The target is RelE, the toxin half of a toxin-antitoxin pair, from Treponema; RelE toxins are known for cutting messenger RNA on the ribosome. The sequence shown may be one domain of the protein.

Target sequence: MAKKREFHEDEFEKIRLIPEAAEEYKKLDGSIKIEVDKKLAKLDKNPFLGFPLGNKANMDLTGFYKLYACGKSVRIVYRLLTPEKVEIIEVWGIGKRENMEAYKDVDDRKN

The binder is a minibinder of 64 residues, built from three helices.

Starting binder sequence: MSEEEIAKAMQVYYKELEKAMKAGDDKEVARVVKKMIKLAKSSEDAKEMAEMLKDYLKDLLDNQ

Modelled complex:
């Protein structure tokens, strides 16, 4: 029985997944979910571990950040709410790093 | 420095970096990124960020 691991948001102080990112999480293999959870736990404790994104081609991703899991094979895209006192870390995307549409997907989700 | 102090200092650098990127001020971007690299090296949790910042800085300087 390959039990689908669920995201346990209540185990995190600040981490929240938007519905689209929650769906992406559900599609990940269980071993990848474990590595993503480990990285999100570190981010929950220190919100400033990711790289700030900016303009990419025709997309303004200012205010968003990226972090990698599973070495560098999985990308987590998130933003920080109330940046001065980071109260919420809102995850907007989780997917394979080589998927260049992931940035476009996050940008589209802004609307 | 404690991890909490590192995080607070990094938060200030994040603000400076975003402002410099928005302004297109590549000299200021490079300056801030160099400071962020130095700070990130003092934190085991920030090693990946330090490597991403180093790669970014190299690309920035190669394109001047």
């Amino acid at each position: 029985m390959a039990k689908k691991r669920e995201f346990h948001e209540d185990e995190f102080e600040k981490i929240r997944l938007i519905p689209e990112a929650a769906e992406e999480y559900k599609k990940l293999d269980g071993s990848i979910k474990i590595e993503v959870d480990k990285k999100l736990a570190k981010l929950d404790k220190n919100p400033f571990l990711g790289f700030p994104l900016g303009n990419k081609a025709n997309m303004d991703l200012t205010g968003f950040y990226k972090l990698y899991a599973c070495g560098k094979s999985v990308r987590i895209v998130y933003r920080l709410l109330t940046p001065e006192k980071v109260e919420i870390i809102e995850v907007w995307g989780i997917g394979k790093r080589e998927n260049m549409e992931a940035y476009k997907d996050v940008d589209d989700r802004k609307n | 420095m404690s991890e909490e102090e590192i995080a607070k200092a990094m938060q200030v650098y994040y603000k400076e970096l975003e402002k410099a990127m928005k302004a297109g001020d590549d000299k200021e971007v490079a300056r801030v990124v160099k400071k962020m690299i130095k700070l990130a090296k003092s934190s085991e949790d920030a090693k990946e960020m330090a490597e991403m910042l180093k790669d970014y800085l190299k690309d920035l300087l190669d394109n001047q």

Structures and effects alike are computed, judged by how a structure prediction model rates the interface; nothing here has been measured.

The site on the target is mostly a loop, Phe48 to Gly54, rich in hydrophobic residues. Beside it lie the strand residues Tyr65 to Tyr68, and at the edges sit two positively charged helix residues, Lys39 and Lys42, and the loop residues Pro83 and Glu84. The starting binder meets this surface with helices 1 and 3. From helix 1, binder Met10, Gln11, Tyr14 and Leu17 cover target Phe48 and Pro52. From helix 3, Met49, Met52, Leu53 and Tyr56 gather around target Leu49 and Phe51, while Glu48 forms a salt bridge with target Lys39. Each variant below is compared with the template, the best design so far.

## Variant 1: Tyr14 to Pro, Lys15 to Arg, Leu17 to Met

All three mutations fall in helix 1 of the binder. In the template, Tyr14 hydrogen-bonds to the backbone of target Phe48 and Gly50 and packs against Phe48, Pro52 and Tyr65. Leu17 rests on Pro52, and Lys15 has no lasting contact.

Predicted binding is weaker, so the starting design remains the template. The model finds no reliable placement for this variant, leaving no new contacts to interpret. A likely contributor is the proline, which fits poorly in the middle of a helix, but the three changes are not separated.

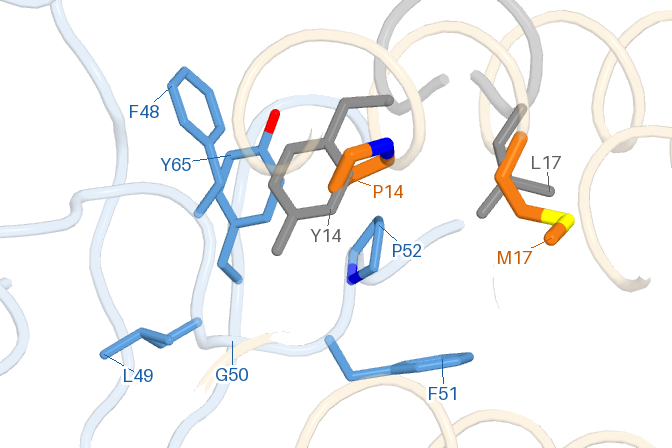
Close-up of Tyr14 to Pro and Leu17 to Met, laid onto the earlier design's pose, with the old side chains gray, the new ones orange and target residues Phe48, Leu49, Gly50, Phe51, Pro52 and Tyr65 blue. Here and below, any dashes link polar atoms that lie close in one sampled model; the discussion ignores those that don't recur across predictions.

## Variant 2: Met21 to Arg

Met21 lies near the end of helix 1 and has no steady contact with the target. The mutation replaces a flexible hydrophobic side chain with a long, positively charged one.

Predicted binding is much stronger, and this variant becomes the template. Arg21 now hydrogen-bonds to the backbone of target Pro52 and Leu53. Nearby, binder Glu18 gains contact with Thr62, and Met36 in helix 2 gains contact with Pro52. The probable reason is that arginine offers a long polar group where methionine had nothing to hold.

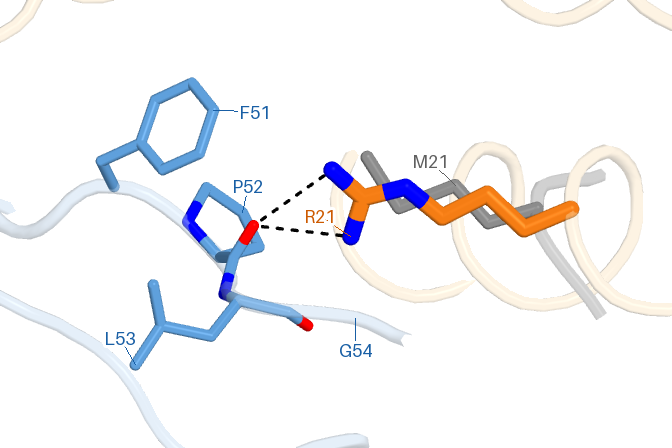
Close-up of Met21 to Arg, with target residues Phe51, Pro52, Leu53 and Gly54.

## Variant 3: Arg21 to Tyr, Glu48 to Lys, Asp55 to Glu

Arg21 holds the backbone of target Pro52 and Leu53. Glu48, in helix 3, makes a salt bridge with target Lys39 and hydrogen-bonds to the backbone of Tyr68. Asp55 only grazes Lys72.

The combination is predicted to be severely damaging, and the template stays. No dependable pose emerges. One plausible factor is charge: Lys48 would face target Lys39 with the same sign, where glutamate had the opposite one. The loss of Arg21 may matter as much, and this variant cannot tell them apart.

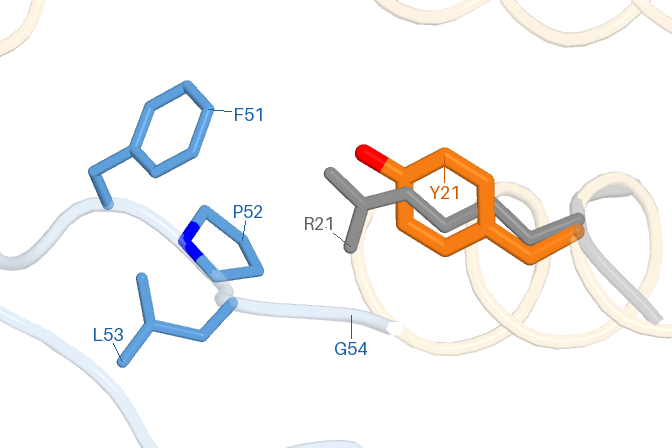
Close-up of Arg21 to Tyr, laid onto the earlier design's pose, with target residues Phe51, Pro52, Leu53 and Gly54.

## Variant 4: Tyr14 to Val, Glu48 to Gln, Met49 to Leu

Tyr14 still has its hydrogen bonds to the backbone of target Phe48 and Gly50 and its packing on Phe48, Pro52 and Tyr65. Glu48 still pairs with Lys39 and the Tyr68 backbone. Met49, also in helix 3, packs on target Leu49 and Gly50.

Predicted binding is stronger, and the triple variant becomes the template. Val14 keeps Pro52 and Tyr65 but gives up the hydrogen bonds and Phe48. Gln48 keeps the Tyr68 backbone and packs on that residue, without the salt bridge. Leu49 touches target Leu49 and Phe51, and binder Asp45 gains contact with Lys42. The new leucine suits a hydrophobic neighborhood, which may help, but the gain belongs to the set and not to any one member.

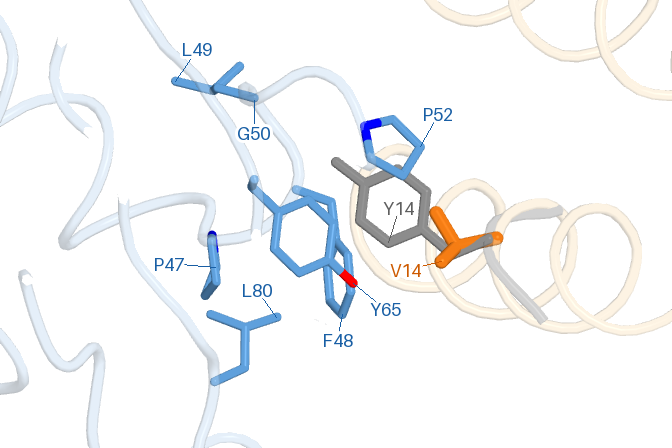
Close-up of Tyr14 to Val, with target residues Pro47, Phe48, Leu49, Gly50, Pro52, Tyr65 and Leu80.

## Variant 5: Asp45 to Phe

Asp45 sits in the loop before helix 3. It forms a salt bridge with target Lys42 and packs on Lys42 and Leu49.

The mutation is predicted to be damaging, and the template is unchanged. Phe45 makes only faint contact with target Asn46 and Leu49, and binder Gln11 loses its hydrogen bond to the backbone of Glu84. The simplest inference is that an uncharged ring cannot replace the charge pairing with Lys42.

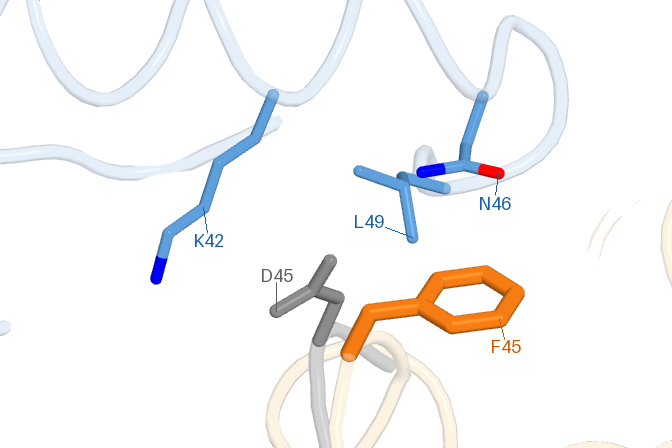
Close-up of Asp45 to Phe, with target residues Lys42, Asn46 and Leu49.

## Variant 6: Tyr56 to Lys

Tyr56 lies toward the end of helix 3 and packs on target Phe51, one aromatic ring against another.

Predicted binding is much weaker, and the template holds. The model no longer places the binder with confidence. Because this is a single mutation, the effect can be assigned to position 56: a charged, non-aromatic lysine is probably a poor partner for Phe51.

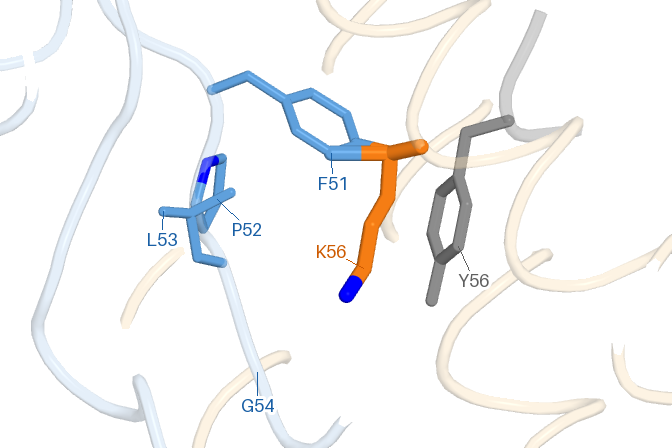
Close-up of Tyr56 to Lys, with target residues Phe51, Pro52, Leu53 and Gly54.

## Variant 7: Asp45 to Asn

This returns to the loop position that pairs with target Lys42. Asparagine is close to aspartate in size and shape but carries no charge.

It is predicted to be highly damaging, and the template is retained. The salt bridge disappears, Asn45 makes only light contact with Asn46 and Leu49, and the whole binder shifts on the target. Since size hardly changes, loss of the negative charge is the likely starting point, though the shift blurs the local picture.

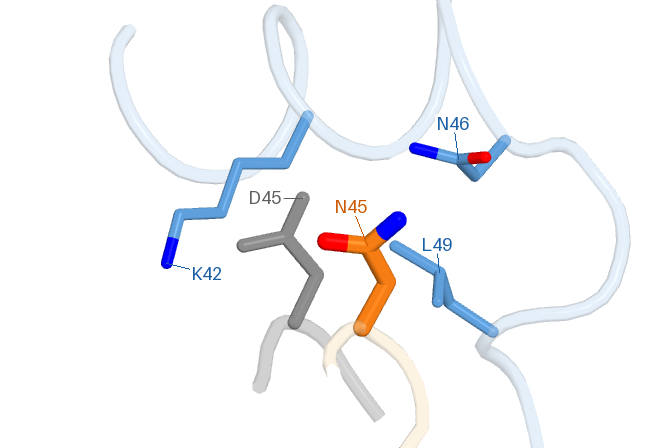
Close-up of Asp45 to Asn, with target residues Lys42, Asn46 and Leu49.

## Variant 8: Ala46 to Ser

Ala46 is next to Asp45 in the loop and makes slight contact with target Leu49. Serine adds one small polar group.

The mutation is predicted to be tolerated, with binding essentially unchanged, so the template stays. Ser46 touches Leu49 as lightly as alanine did. Elsewhere, Glu18 loses Thr62 and Asp45 loses Leu49, apparently at little cost. A small side chain at a lightly used position has little to alter.

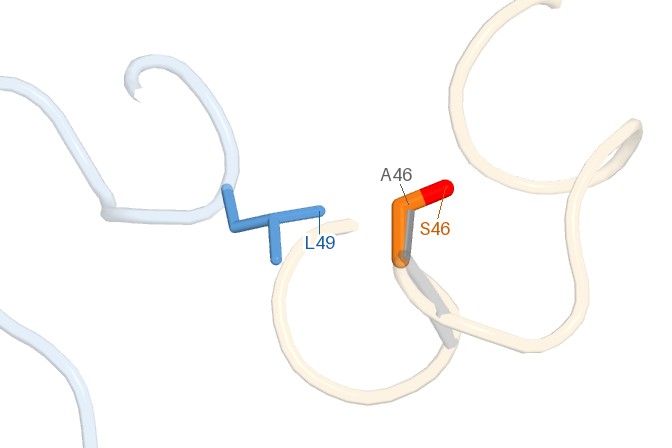
Close-up of Ala46 to Ser, with target residue Leu49.

## Variant 9: Gln11 to Asn, Leu17 to Gln, Gln48 to Asn

Gln11, in helix 1, packs on target Phe48 and hydrogen-bonds to the backbone of Pro83 and Glu84. Leu17 packs on Pro52. Gln48 hydrogen-bonds to the backbone of Tyr68 and packs on that residue.

Together these mutations are predicted to be severely damaging, and the template remains. No trustworthy pose is produced. Asparagine is shorter than glutamine, so the two reaching contacts may fall short; Leu17 also turns polar, and the shares cannot be divided.

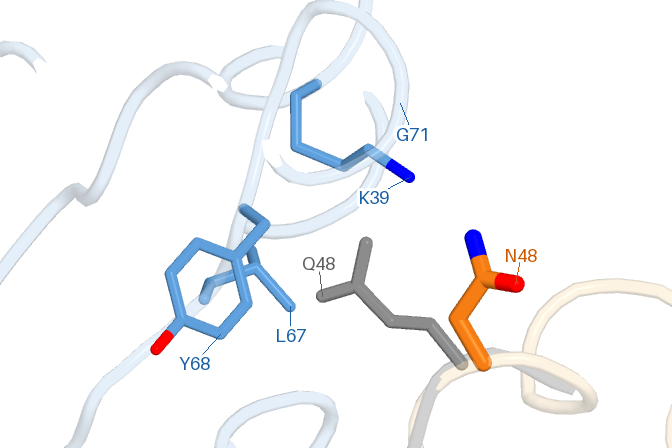
Close-up of Gln48 to Asn, laid onto the earlier design's pose, with target residues Lys39, Leu67, Tyr68 and Gly71.

## Variant 10: Gln11 to Tyr, Met52 to Arg, Leu53 to Phe

Gln11 has the contacts just described. Met52, in the middle of helix 3, packs on target Phe51, Lys66 and Tyr68, and its neighbor Leu53 packs on Phe51.

Predicted binding drops sharply, and the template does not change. Again the binder has no settled position. Arg52 would bring a positive charge to a spot lined by two aromatic residues and the like-charged Lys66, which is a reasonable suspect, though not an isolated one.

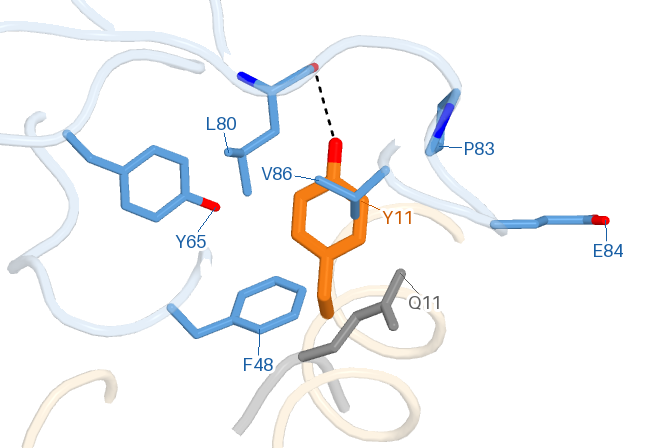
Close-up of Gln11 to Tyr, with target residues Phe48, Tyr65, Leu80, Pro83, Glu84 and Val86.

## Variant 11: Met10 to Gln

Met10, in helix 1, packs on target Phe48. Glutamine is similar in length but polar.

The predicted effect is neutral, and the template is kept. Gln10 still packs on Phe48. Similar length probably lets it cover the same ring, so this contact does not appear to demand a hydrophobic side chain.

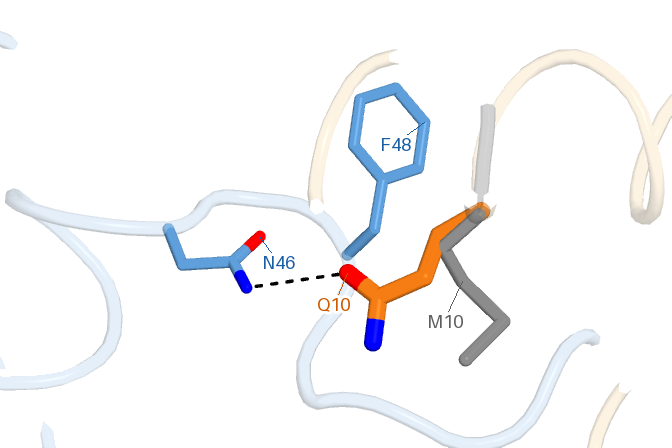
Close-up of Met10 to Gln, with target residues Asn46 and Phe48.

## Variant 12: Ala7 to Ile, Ala46 to Thr, Gln48 to Glu

Ala7, in the first turns of helix 1, lightly touches target Asn46 and Phe48. Ala46 brushes Leu49. Gln48 holds the backbone of Tyr68 and packs on its side chain.

The set is predicted to be tolerated, neither helping nor hurting noticeably, and the template stays. Ile7 packs more fully on Asn46 and Phe48, and Glu48 regains the salt bridge with Lys39. Yet Gln48's contacts with Tyr68 are gone, and Asp45 loses both Lys42 and Leu49. Gains and losses may offset one another, but the contacts do not prove it.

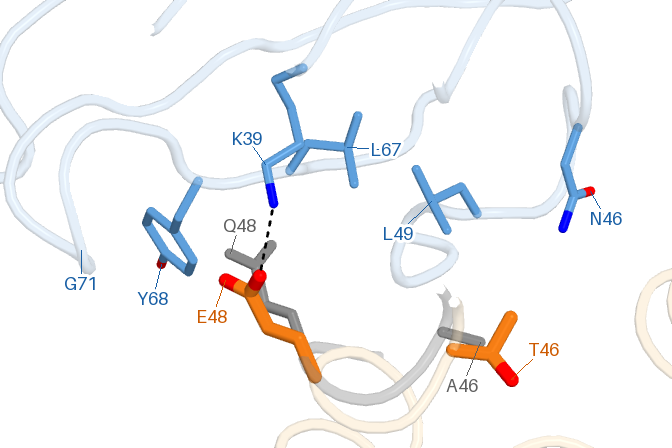
Close-up of Gln48 to Glu and Ala46 to Thr, with target residues Lys39, Asn46, Leu49, Leu67, Tyr68 and Gly71.

## Variant 13: Glu18 to Asp

Glu18, in helix 1, packs on target Thr62. Aspartate keeps the charge on a shorter side chain.

Predicted binding is about the same, and the template carries on. Asp18 makes only marginal contact with Thr62, as its shorter length would suggest. This contact seems to contribute little.

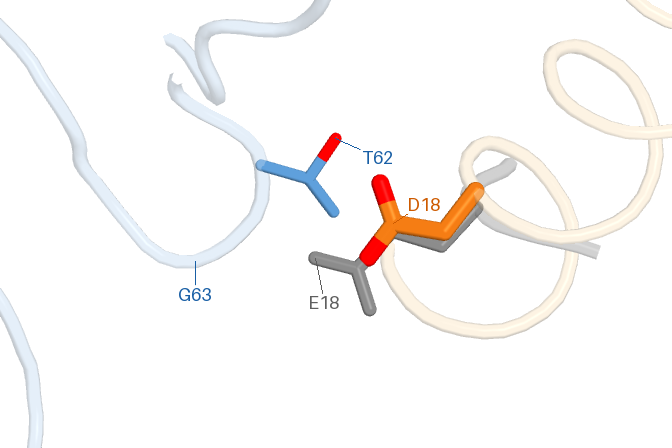
Close-up of Glu18 to Asp, with target residues Thr62 and Gly63.

## Variant 14: Arg21 to Asn, Met52 to Ile, Leu53 to Met

Arg21 hydrogen-bonds to the backbone of target Pro52 and Leu53. Met52 packs on Phe51, Lys66 and Tyr68, and Leu53 on Phe51.

The combination is predicted to be highly damaging, and the template is untouched. Asn21 has no steady contact. Ile52 keeps Phe51 and Tyr68 but loses Lys66, while Met53 keeps Phe51. Around Pro52, Leu17 and Met36 both lose their packing, and Glu18 loses Thr62. Asparagine is probably too short to do arginine's work, although the helix 3 changes may add to the harm.

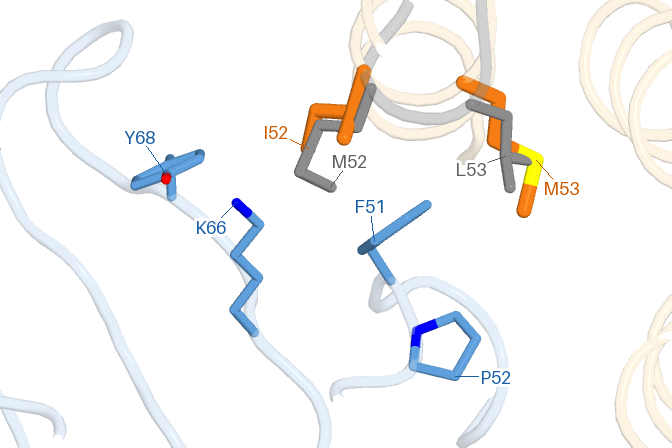
Close-up of Met52 to Ile and Leu53 to Met, with target residues Phe51, Pro52, Lys66 and Tyr68.

## Variant 15: Ala7 to Met, Arg21 to His, Gln48 to Met

Ala7 has its light touch on Asn46 and Phe48, Arg21 its backbone hydrogen bonds, and Gln48 its hold on Tyr68.

Predicted binding is much weaker, and the template stands. Met7 packs on target Asn46, Pro47 and Phe48, and Met48 packs on Tyr68 and Lys72, so two positions gain packing. His21, however, has no steady contact, and Val14 and Leu17 both lose Pro52. Histidine is shorter than arginine and may not reach the backbone, but the three effects remain entangled.

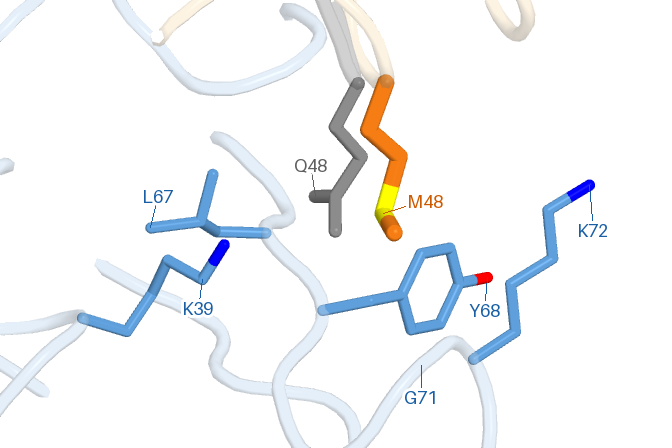
Close-up of Gln48 to Met, with target residues Lys39, Leu67, Tyr68, Gly71 and Lys72.

## Variant 16: Glu3 to Leu, Ala7 to Met, Glu18 to Gln

All three positions are in helix 1. Glu3 grazes target Asn46, Ala7 lightly touches Asn46 and Phe48, and Glu18 packs on Thr62.

The set is predicted to be severely damaging, and the template is not replaced. The model gives no firm placement. The modest contacts of the old residues do not explain so large a loss, and no single mutation can be blamed.

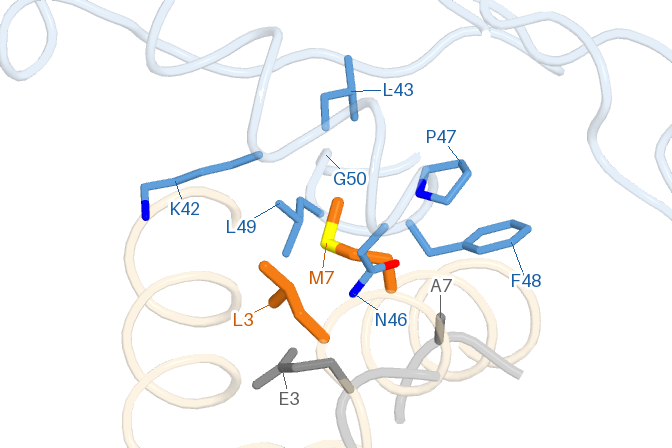
Close-up of Ala7 to Met and Glu3 to Leu, laid onto the earlier design's pose, with target residues Lys42, Leu43, Asn46, Pro47, Phe48, Leu49, Gly50 and Pro52 omitted.

## The final design

The best design is the template set by variant 4. It differs from the start by Tyr14 to Val, Met21 to Arg, Glu48 to Gln and Met49 to Leu, and its predicted binding is much stronger than the starting design's.

Final binder sequence: MSEEEIAKAMQVYVKELEKARKAGDDKEVARVVKKMIKLAKSSEDAKQLAEMLKDYLKDLLDNQ

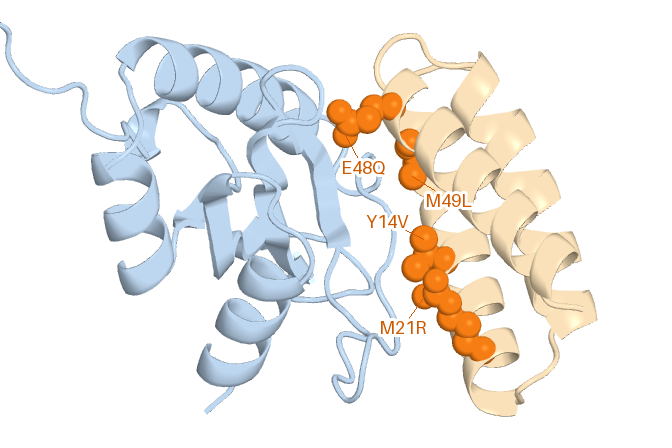
The whole final complex, with the target pale blue, the binder pale orange and the side chains that differ from the start shown as orange spheres.

## What this target wants from a binder

The predictions favor a binder that covers the Phe48 to Leu53 loop with hydrophobic side chains and secures its edges with a few well-placed polar ones. At position 21, they favor arginine, which reaches the backbone of target Pro52 and Leu53. Its arrival alone brings a large predicted gain; tyrosine, asparagine and histidine all appear in much weaker variants, though always with other changes.

Position 56 favors an aromatic residue against Phe51, and lysine there is best avoided. Positions 49, 52 and 53 face the same hydrophobic area. Leucine at 49 belongs to a successful set, while changes at 52 and 53 appear only in damaging combinations, so keeping methionine and leucine there is the cautious choice. Leucine at 17, against Pro52, deserves the same caution.

At position 45, aspartate is favored opposite Lys42, since both uncharged replacements weaken predicted binding. Still, variant 12 loses that contact without a clear penalty, so the salt bridge is not the whole story. At position 48, glutamine and glutamate both appear in workable designs, one holding Tyr68 and the other Lys39; lysine, asparagine and methionine appear only in poor combinations.

Position 14 works with valine, and proline is a risk within the helix. Glutamine at 11 is worth keeping for its contacts with Phe48 and the Pro83 to Glu84 backbone, though its replacements were never tested alone. Positions 10, 18 and 46 have more freedom: glutamine, aspartate and serine, respectively, are each tolerated alone. Position 7 accepts isoleucine within a neutral set, but extra packing there brings no clear predicted benefit.